# A helical minibinder against a winged helix protein

A glutamate stood out at one end of the target site, where it formed hydrogen bonds with the binder through both its side chain and its backbone. Beyond it ran a largely nonpolar, helical surface bordered by charged residues. The target was a winged helix DNA-binding domain-containing protein from Actinomycetes, and the binder was an 80-residue minibinder. All structures and changes in binding described here were computed, and none was measured.

Target sequence: MVDEQVRADRVSEQHPTTGLDDVVHQRHRLGILTIAAEAERVEFGYLRSTLDLTAGNLSRHITVLEESGLVQVDKGYDGRRPKTWVRITGVGRTALTNEMAALRALLTRHEESPAG

Starting binder sequence: GKSLAELREEYKRLERYAASLLSRMRALGIKTFVAQYILYYAALDIIIGLEAGDKERIERTIESFEENAERMEERIAAAS

The binder's second helix supplied most of the starting interface. Its first turn and the preceding loop met that glutamate, target Glu38, its middle passed target Arg27 and Met100, and its later turns reached target Leu107 and His110. The binder's first helix approached target His110 and Glu111. Each variant was made from, and compared with, the best design so far, called the parent.

## The contact face of the second helix

V34K gave a poorer predicted binder than the starting design. Binder Val34 had rested against target Thr34, Ile35 and Glu38, with a hydrogen bond from its backbone to that glutamate. The lysine variant could not be placed reliably, so its contacts were unknown. A long, charged side chain probably suited this spot less well than a compact, nonpolar one, despite the acid nearby.

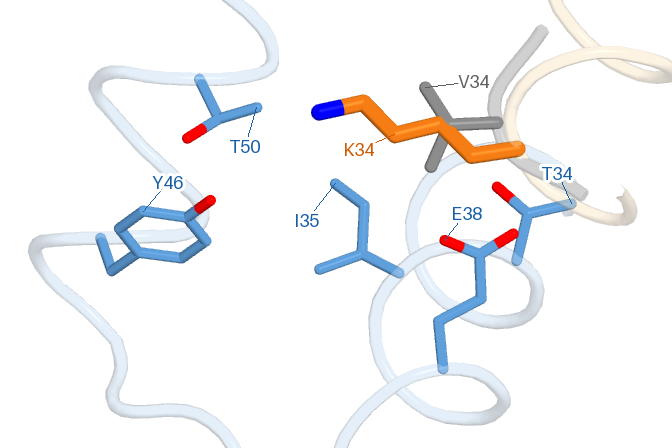
V34K beside target Thr34, Ile35 and Glu38, with the old side chain in gray, the new one in orange and target residues in blue. In every panel, a dashed line is a polar contact in that particular model; the text goes by what most predictions agree on, which may be fewer bonds.

With Y41L, predicted affinity fell sharply. Binder Tyr41 had lain against target Arg27 and Leu30, and no dependable model of the complex emerged with leucine. Leucine is hydrophobic too, but it may have lacked the reach and flat face that let a tyrosine lie along an arginine.

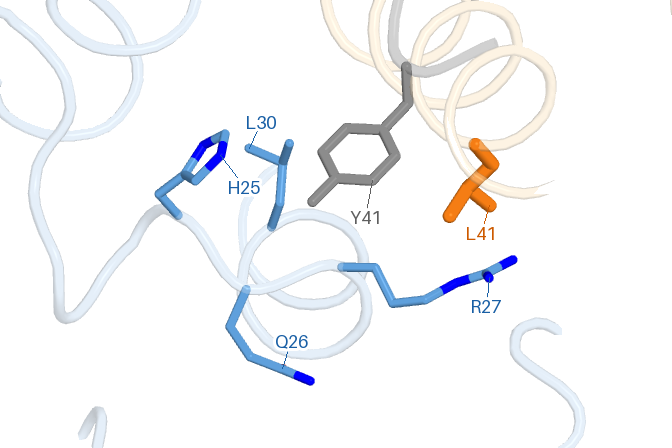
Y41L with target His25, Gln26, Arg27 and Leu30.

L44P was predicted to be strongly deleterious. Binder Leu44 had only grazed target Leu103, Leu106 and Leu107, and the variant's position on the target was uncertain. Losing such light contact seemed an insufficient explanation. Proline lacks the amide hydrogen needed within a helix, so it more likely distorted the element carrying most of the interface.

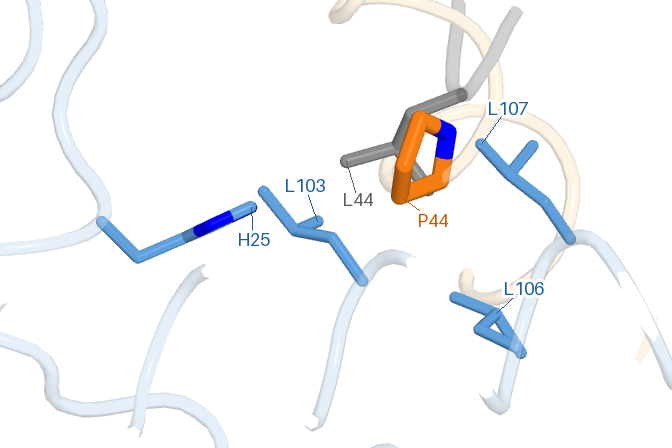
L44P near target Leu103, Leu106 and Leu107.

## The loop and first turn beside target Glu38

The double change F33Y/D45P was far inferior by the score. Binder Phe33 had nestled among target Thr34, Ala37, Glu38, Leu96 and Met100, while binder Asp45 had formed a salt bridge with target Arg27. No trustworthy arrangement was found for the variant. It removed an acid, put proline in a helix and added a hydroxyl to a well-packed ring, and these effects could not be separated.

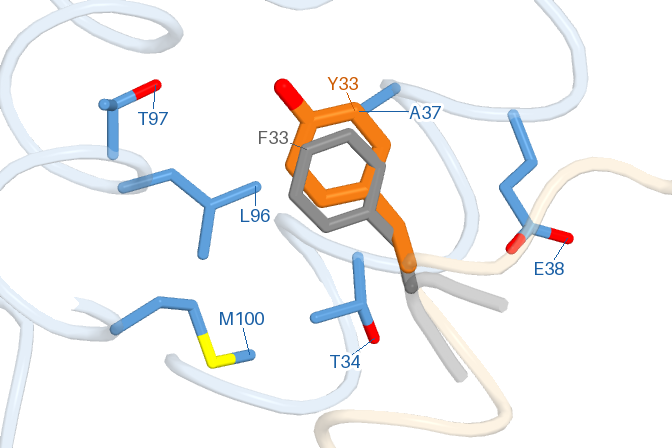
F33Y among target Thr34, Ala37, Glu38, Leu96, Thr97 and Met100.

F33M produced a much poorer predicted binder. It left no reliable complex in which to look for the contacts that the phenyl ring had made. Methionine is nonpolar but narrow and flexible, and it may have been a weak substitute for a rigid plate spanning target Thr34 and Leu96.

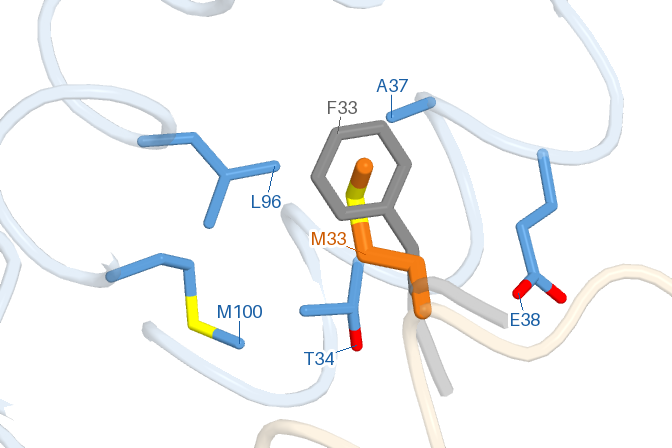
F33M with target Thr34, Ala37, Glu38, Leu96 and Met100.

K31H lowered predicted affinity. From the loop, binder Lys31 had leaned on target Glu38 and donated a hydrogen bond to its backbone. The variant's binding geometry was unresolved, but the shorter, mostly neutral histidine plausibly could not reproduce that interaction.

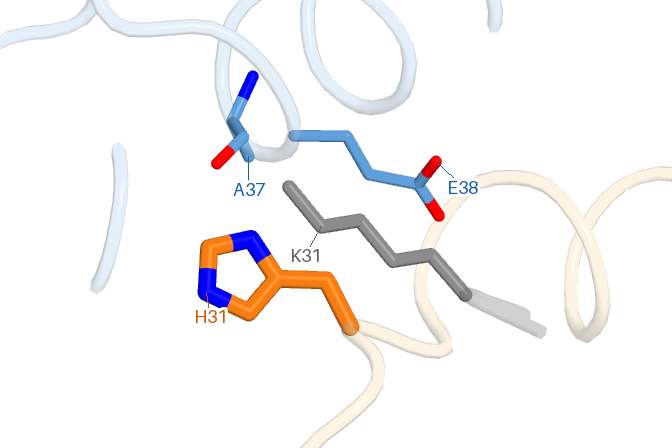
K31H next to target Ala37 and Glu38.

F33W raised predicted affinity greatly. Binder Trp33 kept all the partners of phenylalanine, including the backbone hydrogen bond to target Glu38, and also reached target Thr97. The broader indole ring apparently filled this pocket more completely, outweighing the loss of contact between binder Tyr41 and target Leu30. This variant became the parent.

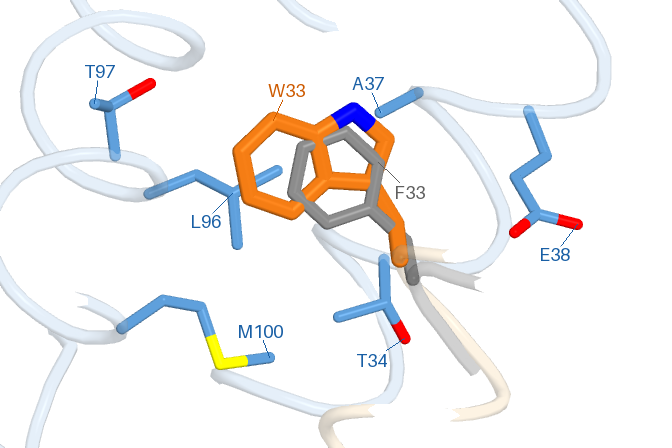
F33W among target Thr34, Ala37, Glu38, Leu96, Thr97 and Met100.

With W33Y, the modelled interface deteriorated. Tyrosine still met target Thr34, Ala37, Glu38 and Leu96 but gave up Thr97 and Met100, and binder Lys31 lost its hydrogen bond to the target backbone. A single ring seemed to cover less of the pocket than the fused pair, and tryptophan was retained.

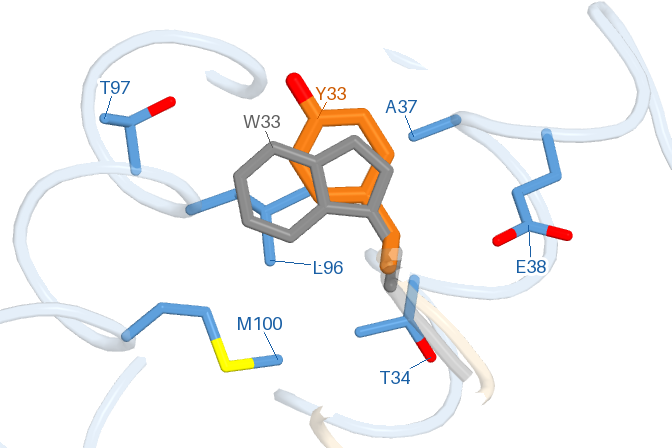
W33Y with target Thr34, Ala37, Glu38, Leu96, Thr97 and Met100.

## The first helix and the neighbouring contact face

E15A made a better predicted binder. Binder Glu15 had pressed against target Glu111, bringing two negative charges together, whereas alanine only brushed it. Relief of repulsion was the likely benefit, an example of how giving up contact can help when the charges are mismatched. E15A was carried forward with F33W.

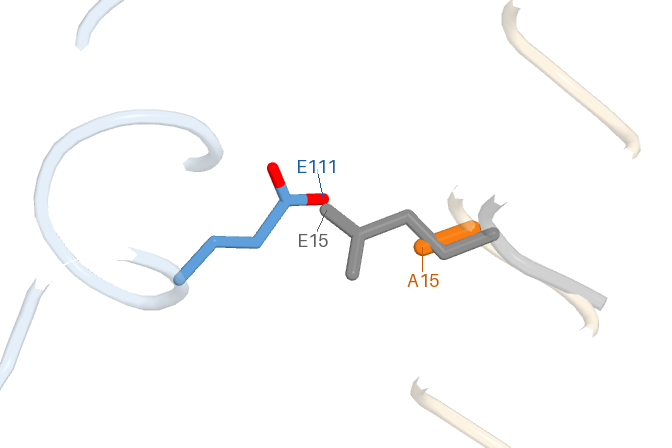
E15A opposite target Glu111.

V34A/Y37L caused a steep fall in predicted affinity. Binder Tyr37 had lain across target Arg27, Leu30, Gly31 and Thr34 and hydrogen-bonded to the Arg27 backbone, while binder Val34 had covered the adjoining patch around target Ile35. The variant had no well-defined placement. Shrinking both side chains probably left this region underfilled, although neither change could be blamed individually.

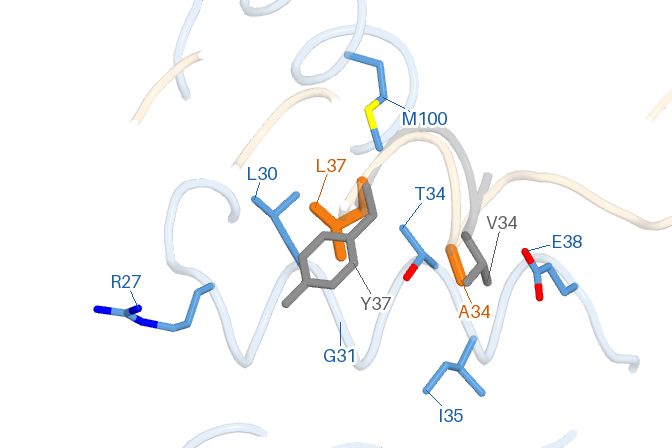
V34A/Y37L against target Arg27, Leu30, Gly31, Thr34, Ile35 and Glu38.

R26Q was predicted to be neutral. Neither arginine nor glutamine at this position in the binder's first helix made lasting contact with the target, which fitted the result. Binder Tyr40 picked up contact with target Leu103 without evident benefit, and the parent stayed as it was.

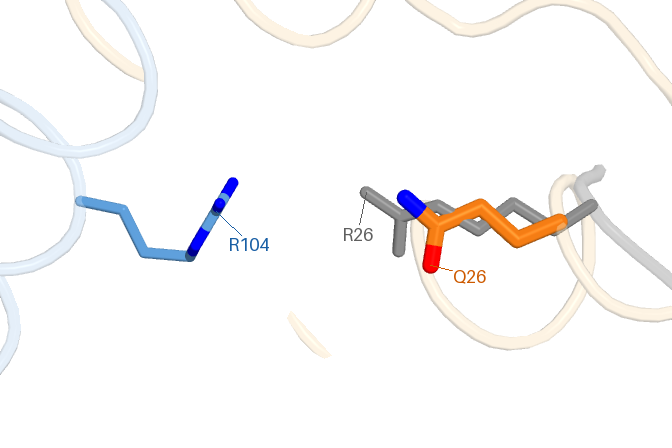
R26Q with target Arg104.

K12V/A43L improved the modelled interface. Binder Lys12 had had no consistent partner, but valine settled against target Glu111. At binder position 43, leucine met target Leu107 as alanine had, with more nonpolar surface to offer. Binder Tyr11 also gained a hydrogen bond to the backbone of target Leu107 and contacts with target His110 and Glu111 that the parent lacked. The pair appeared to seat this end of the binder more snugly. Their separate contributions were unknown, and both passed into the new parent.

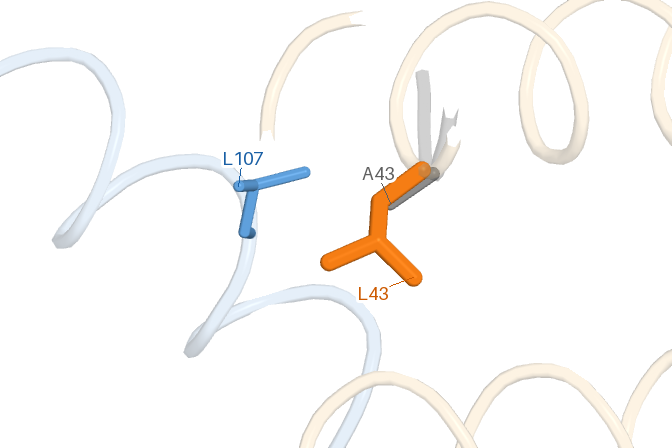
A43L beside target Leu107.

## The surfaces around target Arg27 and His110

Y37D/I47Y was a far poorer predicted binder. In the parent, binder Tyr37 had covered the patch around target Gly31, and binder Ile47 had touched target His110. The new contacts could not be established. Aspartate would have brought a small, charged group to a surface previously covered by a ring, and tyrosine might have crowded the histidine, so either change or both could have been responsible.

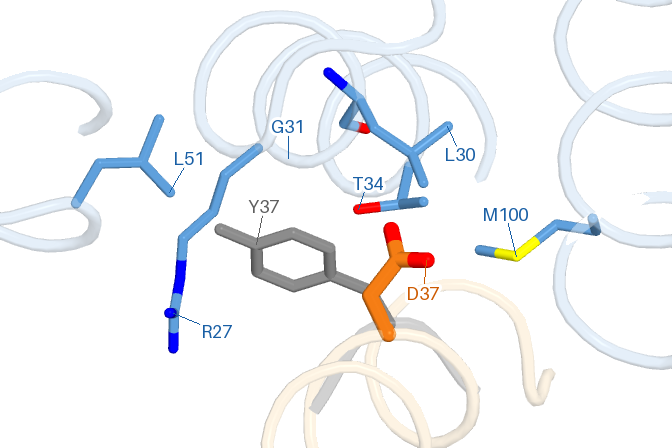
Y37D, with the variant laid onto the earlier design's pose, near target Arg27, Leu30, Gly31 and Thr34.

Y11L/A15G was inferior by the score. Binder Leu11 only skimmed target His110, having lost the tyrosine's hydrogen bond to target Leu107 and its contact with target Glu111. Binder Ala15, which in this parent rested on that glutamate, became a glycine that scarcely reached it. Thinner packing and glycine's low helix propensity were both plausible causes.

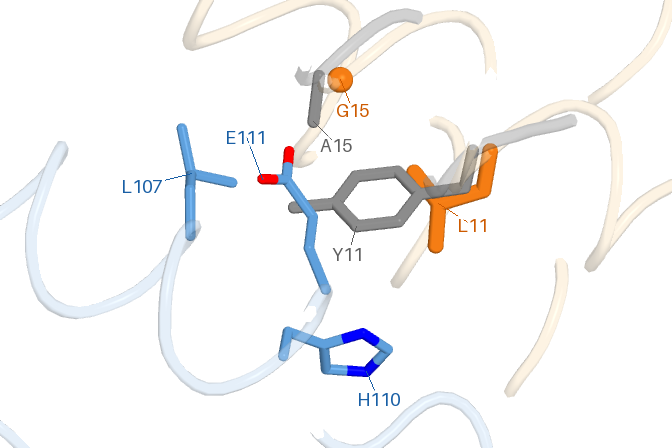
Y11L/A15G facing target Leu107, His110 and Glu111.

Under Y37M, the modelled interface deteriorated severely. Methionine kept contact with target Leu30 and Thr34 but lost Gly31, Arg27 and the hydrogen bond to the target backbone. The salt bridge from binder Asp45 to target Arg27 also disappeared, and a new contact between binder Ile47 and target Leu107 did not compensate. Glycine leaves a shallow hollow on a helix, and tyrosine probably suited this one by laying its ring there while its hydroxyl reached the backbone.

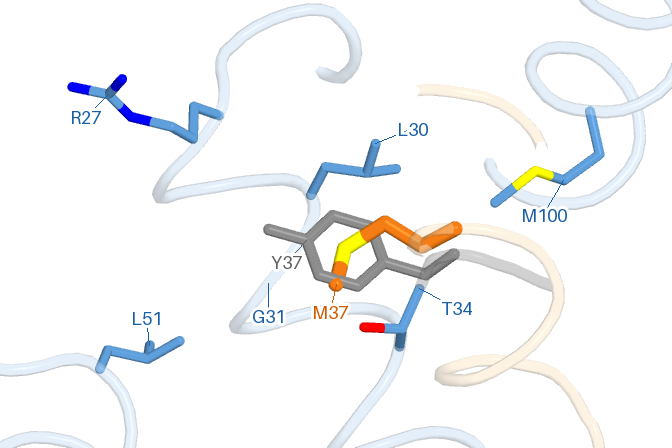
Y37M over target Arg27, Leu30, Gly31 and Thr34.

Y37F/Y41R was predicted to be deleterious. Binder Phe37 preserved the ring's contacts with target Leu30, Gly31 and Thr34, but neither touched nor hydrogen-bonded to target Arg27. Binder Arg41 still lay against that arginine, now pairing like charges, and binder Asp45 lost its salt bridge. The missing hydroxyl and the repulsion could not be weighed separately. Still, the penalty was smaller than for Y37M on the same parent, suggesting that the ring itself had value.

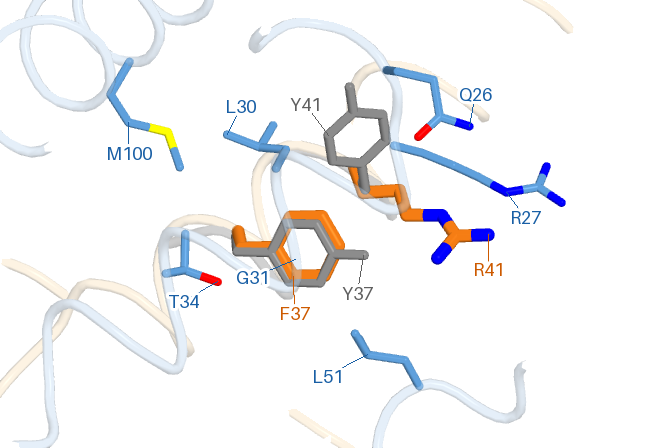
Y37F/Y41R around target Gln26, Arg27, Leu30, Gly31 and Thr34.

## The pocket between target Glu38 and Leu96, and its rim

T32Y left predicted affinity essentially unchanged. Binder Thr32 had made only glancing contact with target Glu38 in this parent, and tyrosine formed a backbone hydrogen bond to it. That bond did not involve the new ring, which seemed to add nothing useful. The change was not kept.

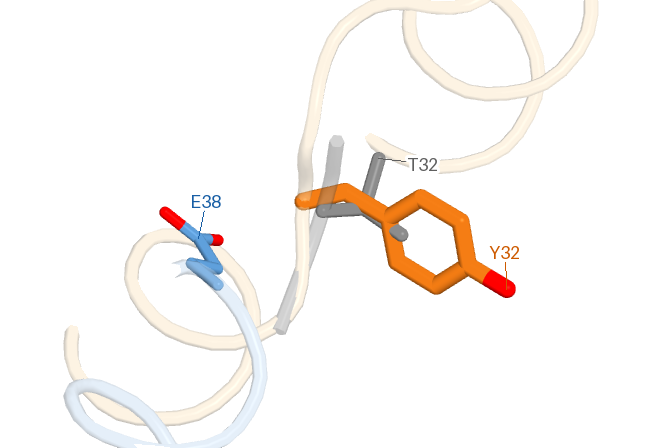
T32Y beside target Glu38.

W33T yielded a poorer predicted binder. Threonine held on to target Thr34 and Glu38, including the backbone hydrogen bond, but fell short of target Ala37, Leu96, Thr97 and Met100. An underfilled pocket was the likely cost. The penalty was milder than that of F33M, although the parents differed, so size alone did not account for every result at this position.

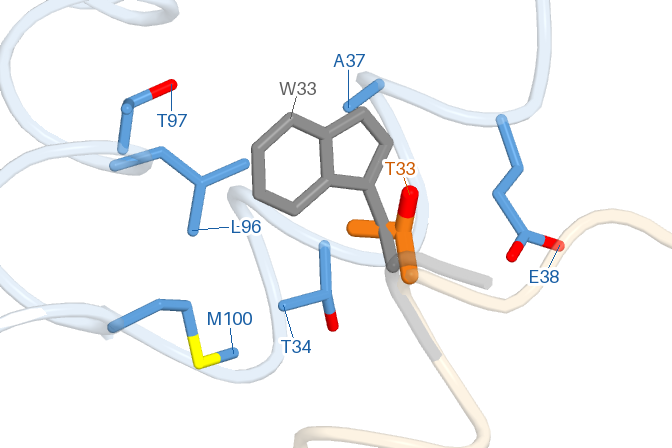
W33T with target Thr34, Ala37, Glu38, Leu96, Thr97 and Met100.

With W33R, predicted affinity dropped a long way. Of the tryptophan's partners, arginine retained only target Ala37. It also lost the backbone hydrogen bond to target Glu38 and came near the like charge of target Arg93. Poor packing combined with repulsion could explain why it fared worse than threonine.

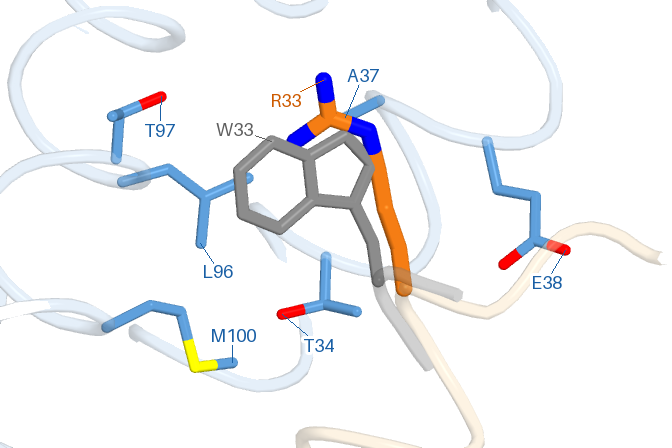
W33R among target Thr34, Ala37, Glu38, Leu96, Thr97 and Met100.

## The whole interface

The best design overall carried K12V/E15A/F33W/A43L. It was a much better predicted binder than the starting design, and its interface was modelled with confidence.

Final binder sequence: GKSLAELREEYVRLARYAASLLSRMRALGIKTWVAQYILYYALLDIIIGLEAGDKERIERTIESFEENAERMEERIAAAS

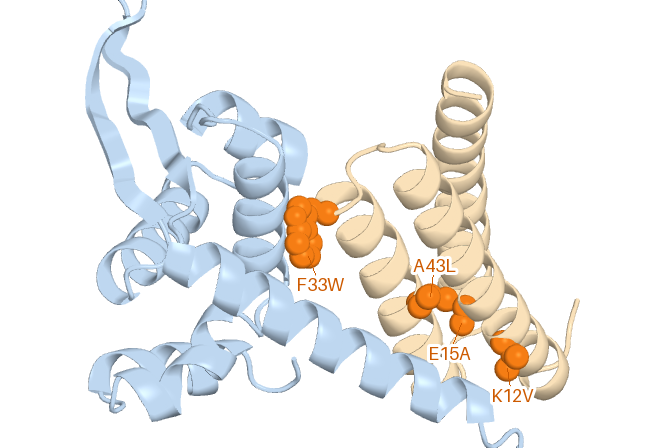
The final complex, with the target in pale blue, the binder in pale orange and the side chains that differ from the start as orange spheres.

The predictions favored a binder anchored by aromatic residues on its second helix. Tryptophan was the best residue tried at binder position 33, spanning the pocket from target Thr34 to Thr97 and Met100. Tyrosine was preferred at binder position 37, where it covered target Gly31 and bonded to the Arg27 backbone. Around these anchors, the models favored binder Lys31 and a compact Val34 beside target Glu38, and binder Tyr41 beside target Arg27, which also paired with the acidic binder Asp45.

Toward target Leu107 and Glu111, they favored a small, uncharged alanine at binder position 15. Binder Tyr11 and the nonpolar Val12 and Leu43 were also supported, though only through paired changes, while binder positions 26 and 32 tolerated the one substitution tried at each. The changes to avoid, by these predictions, were proline within the second helix, smaller or charged replacements for the aromatic anchors, and like charges facing target Arg27, Arg93 or Glu111.